Mutating a minibinder against a Streptomyces pyrroline-5-carboxylate reductase family protein

The target was a pyrroline-5-carboxylate reductase family protein from an unclassified Streptomyces, possibly a single domain of it.

Target sequence: MGVIALFGAGEMGEALLAGLVRSGHEPAGILVVEPRAEHAQRLREEYGITTAPARKAAEPAETVLIVVRPQDVPGLLAAIAPHLRPDCLLVSGRPASRRD

Starting minibinder sequence: REYEIEVYQFDDDDLYEYARMRFYADDGRETVVDTISRIPPEDLPKVDEIIEIFEDAFLEIARR

Folding the sequences together gives this model.
């Protein structure tokens, strides 16, 4: 059973989480990294997922989904790269709303 | 609205780019995909599933 680590639970992150659950992924296999405690608690209650610090989410992950703010991505990657499994799949998504 | 998805495989402290895709989600109904793909066949089903979930999430957000 492959673990998915979801980094970022803002509007896009929650849409992804809902989509993962709807597509049949087991909530127990989804680790969400959300440092805002009240938000993390709501996600646990609503979706049945586990929330975890970045390292603890990254260590077991076969797939990492990154939907943090663009300015936060380099620091996140630096923090988790030493802990990622070999052959881990990373998927990053972001809006490019400023005519980029 | 334009959205971008990038897919990598982590291997020995390196990231190998599997795909990069751009989507235009205007009026919540249009998507344009610009893909550079080097996905091994054994990874295609997993990658396709994740990309589809991202696409659906982007379209959902664009409708708001």
């Amino acid at each position: 059973m492959g673990v998915i680590a979801l980094f970022g639970a803002g509007e896009m992150g929650e849409a992804l989480l809902a989509g993962l659950v709807r597509s049949g992924h087991e909530p127990a296999g989804i680790l969400v990294v959300e440092p805002r405690a009240e938000h993390a608690q709501r996600l646990r209650e609503e979706y049945g997922i586990t929330t975890a610090p970045a390292r603890k989410a990254a260590e077991p992950a076969e797939t990492v989904l990154i939907v943090v703010r663009p300015q936060d991505v380099p620091g996140l990657l630096a923090a988790i790269a030493p802990h990622l499994r070999p052959d881990c799949l990373l998927v990053s998504g972001r809006p490019a709303s400023r005519r980029d | 609205r334009e959205y971008e998805i990038e897919v990598y495989q982590f291997d020995d402290d390196d990231l190998y780019e599997y795909a990069r895709m751009r989507f235009y989600a205007d009026d919540g109904r249009e998507t344009v995909v610009d893909t550079i793909s080097r996905i091994p066949p054994e990874d295609l089903p997993k990658v396709d599933e994740i990309i589809e979930i991202f696409e659906d999430a982007f379209l959902e957000i664009a409708r708001r």

All structures and binding outcomes here were computed, and none was measured by experiment.

The first mutant, I5Q, was classified as strongly affinity-reducing by prediction. I5, on the binder's first strand, had only grazed target V91, S92 and G93. The mutant could not be placed on the target with confidence, so its contacts were unknown. A polar amide may have been a poor substitute for a hydrophobic side chain that favors strands. The starting design remained the current lead.

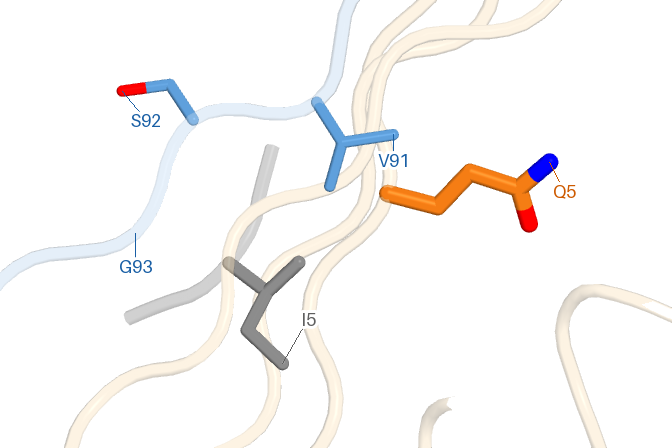
I5Q, overlaid on the earlier pose near target V91, S92 and G93, with the old side chain gray, the new one orange and target residues blue. Only one of the repeated predictions is pictured each time, with dashes for its possible hydrogen bonds; the discussion ignores those that don't recur across predictions.

Within the binder's helix, the A57F/E60D change decreased predicted affinity. A57 had rested against target A15 and L16, whereas the phenylalanine lay against E11, M12 and A15. Shortening E60 removed its faint contact with target A15 and R22. Binder F54 also lost target L65 and S92, suggesting that the helix had shifted, perhaps to accommodate the new ring. The pair was discarded.

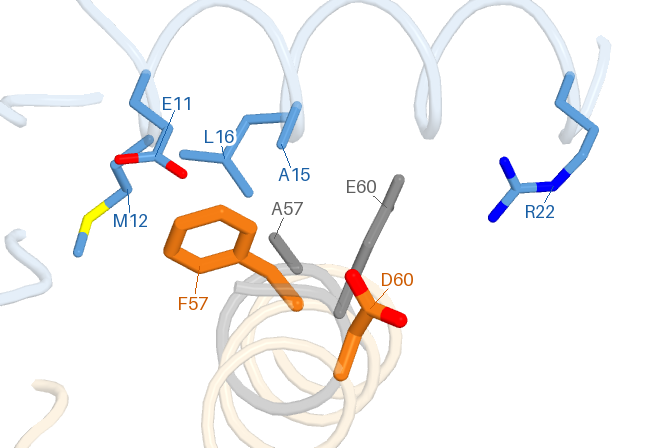
A57F/E60D with target E11, M12, A15, L16 and R22.

Following E2W/E6Y, the modelled complex was much less stable. Both glutamates belonged to the first strand and had made backbone hydrogen bonds, E2 with target A96 and E6 with target S92. No reliable pose emerged with aromatic residues in their place. The added bulk may have disturbed strand pairing, but either mutation could have been responsible, and neither was kept.

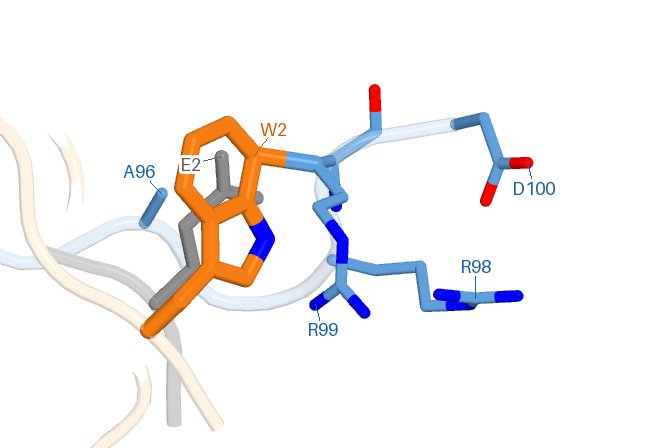
E2W with target A96, R98, R99 and D100.

After Y8K/A57V, the binder was predicted to bind more loosely. K8 preserved the backbone hydrogen bond to target L90, and V57 touched target A15 and L16 as alanine had. The differences lay elsewhere: binder V7 and V47 lost target L89, and binder F10 lost C88, although Q9 and E49 gained packing. A charge beside a leucine or a branched residue in the helix could each have been unfavorable. The current lead was unchanged.

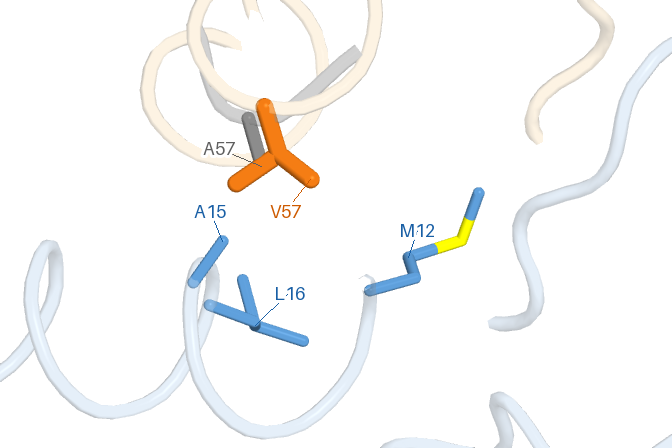
A57V with target M12, A15 and L16.

The modelled interaction of the E4K/F10M mutant lost strength against the current lead. E4 had formed a backbone hydrogen bond and a salt bridge with target R94, while F10, farther along the strand, had nestled against target A81, L84 and C88. Neither replacement held a consistent contact. Repulsion between lysine and the target arginine was a plausible cause, though not an isolated one, and the mutant was set aside.

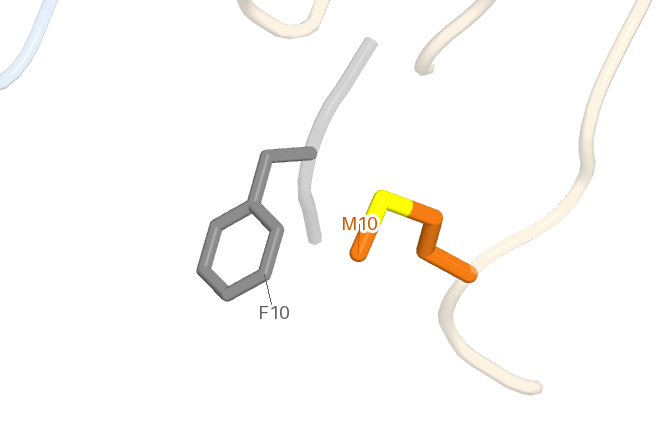
F10M, with the old binder overlaid on the new pose and no target residue near enough to be drawn.

Mutant E6D was classified as affinity-enhancing by prediction. Aspartate kept the negative charge and the backbone hydrogen bond to target S92 with a side chain one methylene shorter. No new contact appeared, and binder V7 lost its packing on target L89, so the contacts did not explain the gain. This mutant became the current lead.

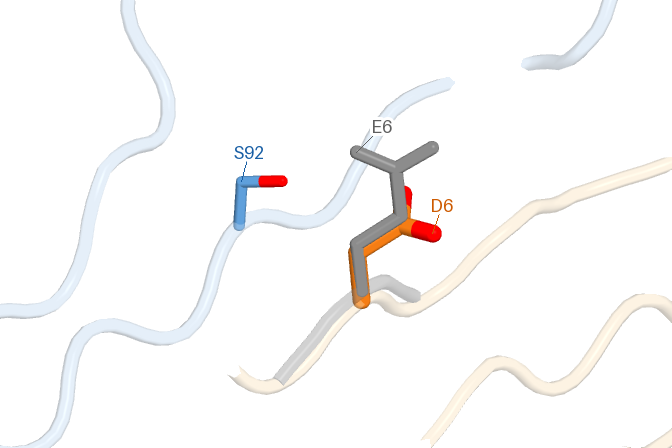
E6D with target S92.

The F10W/F58E change sharply decreased the binder's predicted affinity. Tryptophan still reached target A81 and L84 but gave up the packing that F10 had made on C88 and L90. In the helix, F58 had covered target M12, G93 and R94, whereas glutamate merely brushed M12. Exchanging a nonpolar ring for a charge at this site was probably costly, although the tryptophan may have contributed. A new salt bridge from binder D6 to target R94 did not compensate, and both mutations were dropped.

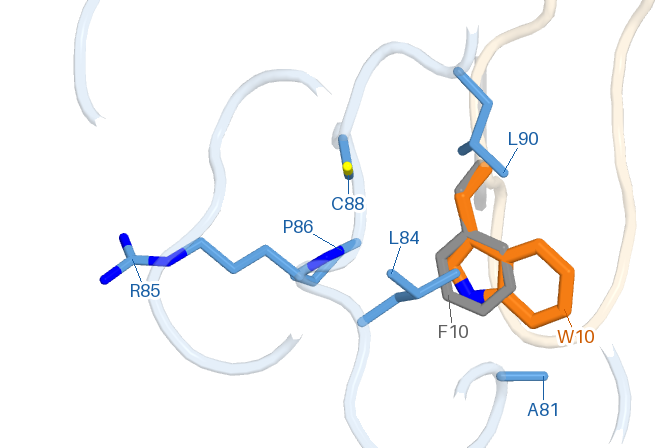
F10W with target A81, L84, C88, L90 and neighboring residues.

Following Y8L/D43I, the complex was predicted to be more stable. L8 retained the backbone hydrogen bond to target L90 and added side-chain packing on it, a natural match between two leucines. Helix position 43 had no persistent target contact before or after. Elsewhere, binder Y3 gained contacts with target M12 and G93, while binder F10 lost its backbone bonds to D87 and C88. The leucine offered the more direct explanation, but an indirect effect of I43 could not be excluded. Both were carried into the current lead.

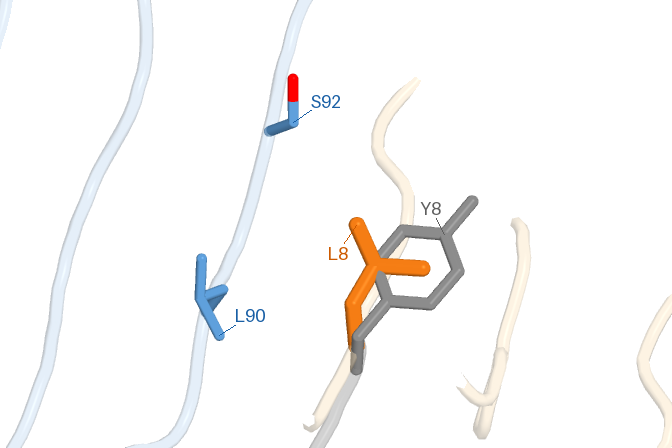
Y8L with target L90 and S92.

After A57D/R64Y, the binder was expected to bind far more loosely. D57 formed a salt bridge with target R22 but kept only A15 of the alanine's nonpolar partners, losing M12 and L16. Tyrosine at the binder's C terminus abolished the salt bridge from R64 to target E11 and made no lasting contact of its own. The new ion pair apparently could not repay these losses, and the current lead stood.

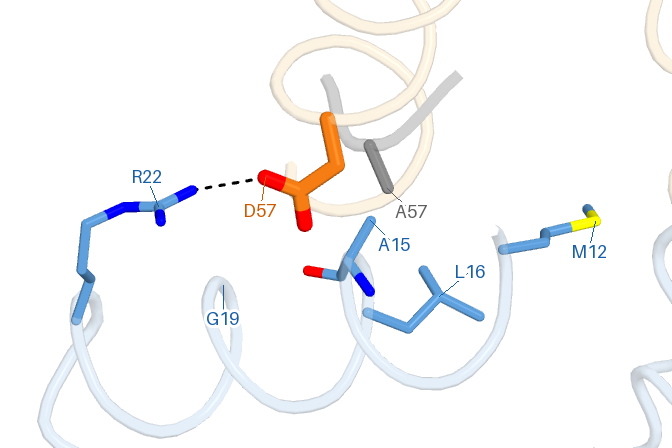
A57D with target M12, A15, L16, G19 and R22.

The modelled interaction of the Y3D mutant lost a great deal of strength against the current lead. Y3, near the start of the first strand, had packed against target M12, G93, R94 and P95 and hydrogen-bonded to the backbone of G93 and R94. Aspartate kept only the P95 packing and bonded to the backbone of target A96, which binder E2 then no longer held. This single mutation, which was rejected, suggested that the site needed the broad surface of a ring and was poorly served by a small acid.

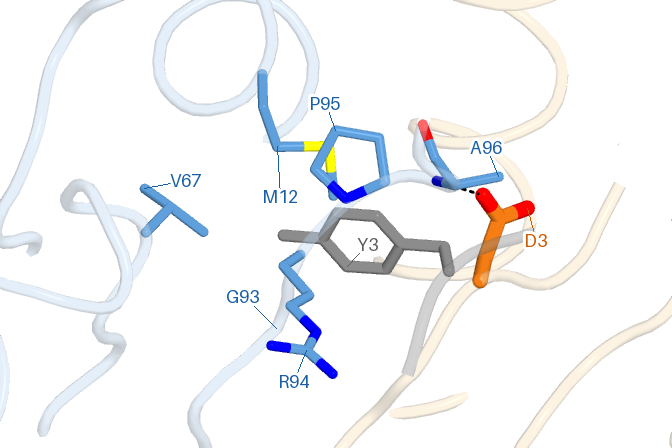
Y3D with target M12, V67, G93, R94, P95 and A96.

Mutant Y3E/K46A was classified as strongly affinity-reducing by prediction. It removed the same tyrosine ring, together with the helix lysine that had packed on and hydrogen-bonded to target T63. Its position on the target was too uncertain for contacts to be read. The result agreed with Y3D in disfavoring an acid at position 3, left the cost of K46A unknown, and did not change the current lead.

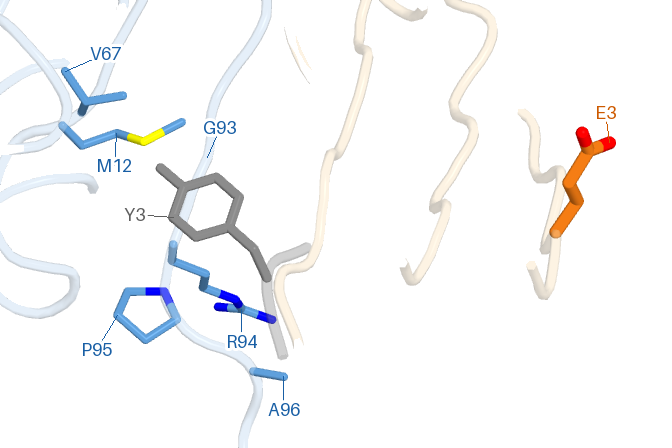
Y3E, overlaid on the earlier pose, with target M12, V67, G93, R94, P95 and A96.

Within the helix, F54Y/A57L greatly decreased predicted affinity. F54 had sat among target M12, L16, V67 and V91. Tyrosine occupied much the same place and added hydrogen bonds to the backbone of target I66 and V91, while L57 retained only A15, losing M12 and L16. Burying a hydroxyl group costs hydration that new hydrogen bonds do not always repay, and the leucine may also have crowded the target helix. Neither mutation was adopted.

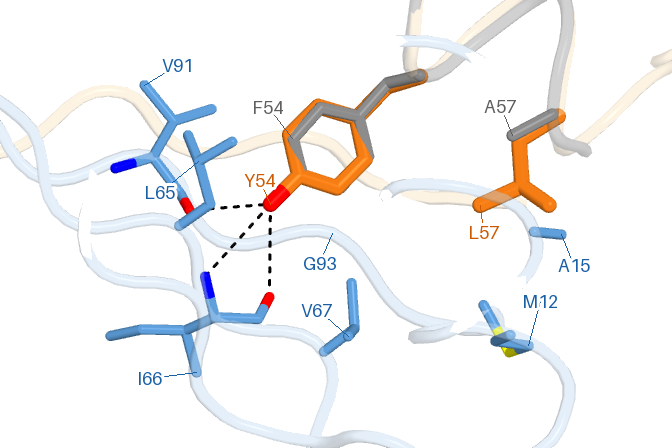
F54Y/A57L with target M12, A15, L65, I66, V67, V91 and G93.

Following E4A/A57M, the computed complex was much less stable. A4 kept the backbone hydrogen bond to target R94 and touched that residue, but the salt bridge was gone. M57 contacted target M12, A15 and L16 just as alanine had, while binder Y3 lost M12 and G93. The longer side chain may have displaced the tyrosine from their shared partner, M12, though the lost ion pair was another candidate. The pair was discarded.

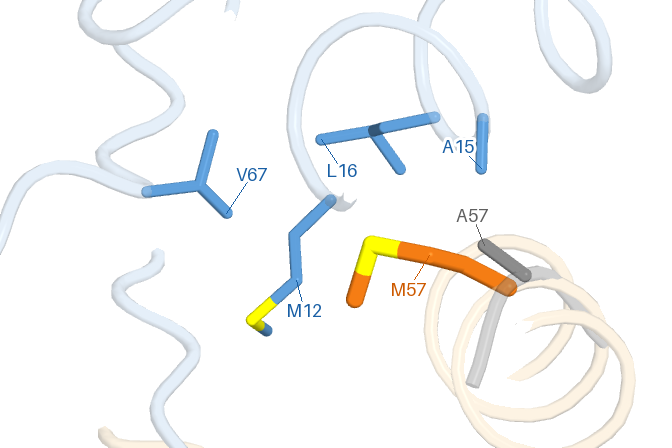
A57M with target M12, A15, L16 and V67.

After E4Y/I61Y, the binder was predicted to bind more loosely. Y4 preserved the backbone bond and exchanged the salt bridge for packing on target R94 and A96. Near the end of the binder's helix, I61 had touched target E11, M12 and A15, and tyrosine lost A15. These contacts alone could not apportion the loss between the two mutations, and the current lead was retained.

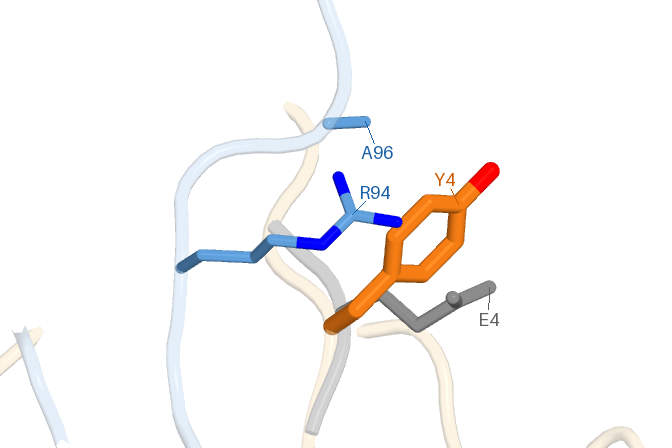
E4Y with target R94 and A96.

The modelled interaction of the single I61Y mutant lost strength against the current lead. Here tyrosine touched only target E11, abandoning M12 and A15, and the salt bridge from binder R64 to E11 disappeared. A compact aliphatic side chain appeared to fit this face of the target helix better than a long aromatic one. I61Y could therefore have accounted for the preceding result without any harm from E4Y. Isoleucine was kept.

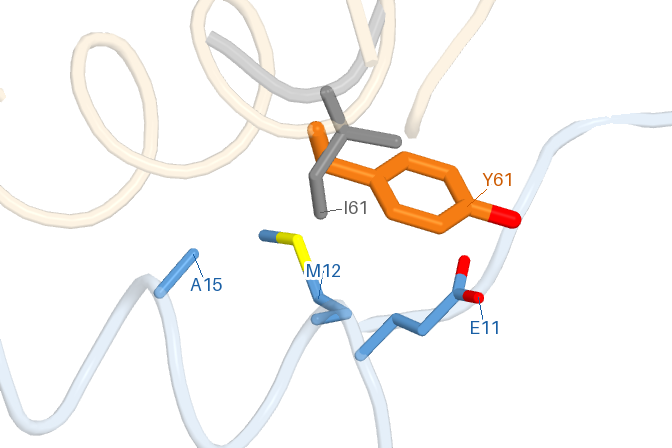
I61Y with target E11, M12 and A15.

Mutant E2Q/I5N was classified as strongly affinity-reducing by prediction. In the current lead, E2 paired with target A96 and formed a salt bridge with R98, and I5 packed on target V91. The mutant yielded no trustworthy pose and was rejected. Its resemblance to I5Q pointed to the polar amide at position 5, although E2Q was not tested separately.

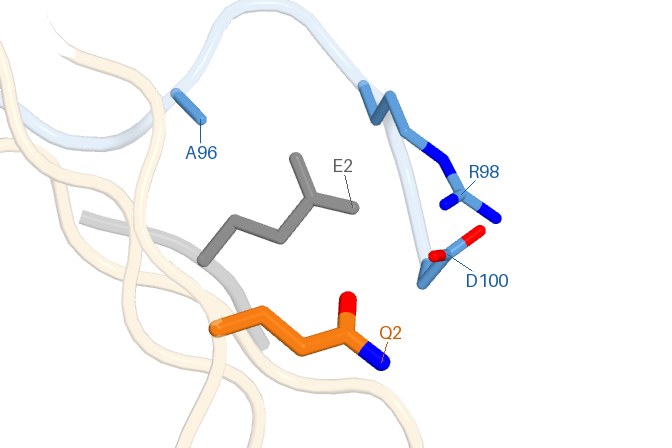
E2Q, overlaid on the earlier pose, with target A96, R98 and D100.

Within the first strand, E2T/E4I increased predicted affinity. The salt bridges to target R98 and R94 were both lost, but the backbone hydrogen bonds to A96 and R94 survived, and I4 packed on target R94, A96 and D100. Threonine and isoleucine are beta-branched residues that favor strands, so firmer pairing and added packing may have outweighed the charges, though their shares were not separated. Binder Y3 lost its hydrogen bonds to target G93 and R94, which were evidently dispensable. This mutant became the current lead.

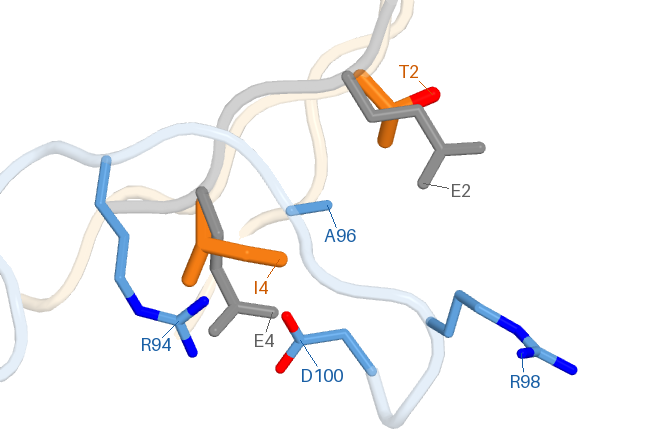
E2T/E4I with target R94, A96, R98 and D100.

Following F10M, the modelled complex was about equally stable. F10 had packed on target L77, A81, L84 and L90. Methionine kept L84, moved toward P86, D87 and C88, and made a backbone hydrogen bond to C88, while binder L15 took up L77 and L90. This redistribution may have balanced the loss of the ring. It also suggested that E4K had been the larger liability in E4K/F10M, although the background differed. The current lead kept its phenylalanine.

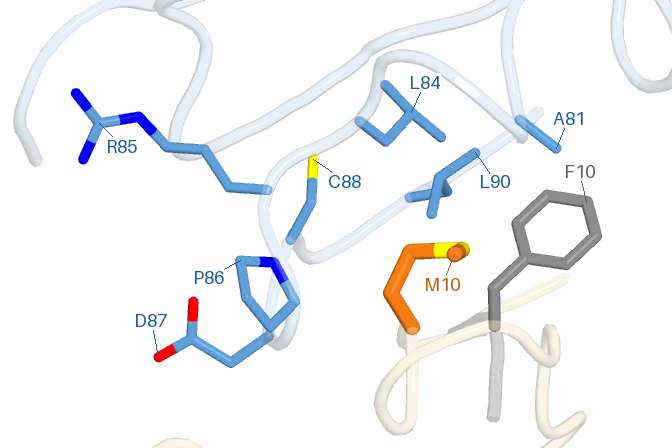
F10M with target A81, L84, P86, D87, C88, L90 and the adjoining R85.

The best design overall carried E2T/E4I/E6D/Y8L/D43I. It had a confidently modelled interface and was predicted to bind far better than the starting design.

Final minibinder sequence: RTYIIDVLQFDDDDLYEYARMRFYADDGRETVVDTISRIPPEILPKVDEIIEIFEDAFLEIARR

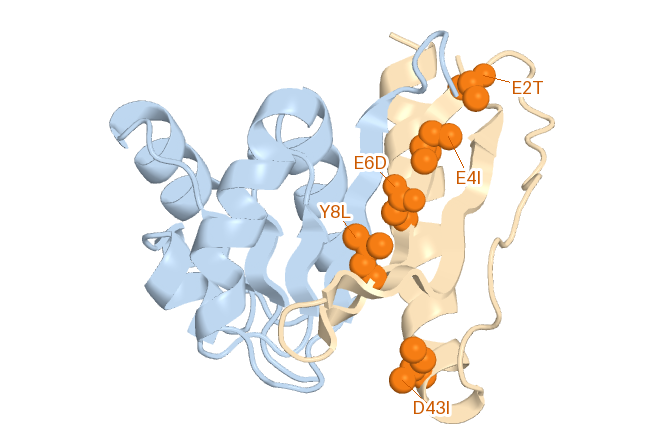
The final complex, with the target pale blue, the binder pale orange and side chains that differ from the start as orange spheres.

The predictions favored a binder whose first strand paired through positions 2, 4, 6 and 8 with the backbone of target A96, R94, S92 and L90. The preferred side chains were beta-branched at 2 and 4, aspartate at 6 and leucine at 8, with only E6D improving the design as a single mutation. Tyrosine at 3 covered target M12 and P95, position 5 favored isoleucine, and position 10 accepted phenylalanine or methionine beside target L84. Acids at 3 and polar amides at 5 were the substitutions to avoid, while salt bridges from 2 and 4 were not required.

Along the binder's helix, the predictions favored close nonpolar packing on target M12, A15, L16 and V91, supplied by phenylalanines at 54 and 58, alanine at 57 and isoleucine at 61. Binder K46 and R64 bordered this surface with polar contacts to target T63 and E11. Every mutant that replaced A57 fared worse, although each carried a second mutation. Extra bulk at 57 or 61 and polar groups at 54, 57 or 58 were best avoided, even where they brought a new hydrogen bond or salt bridge.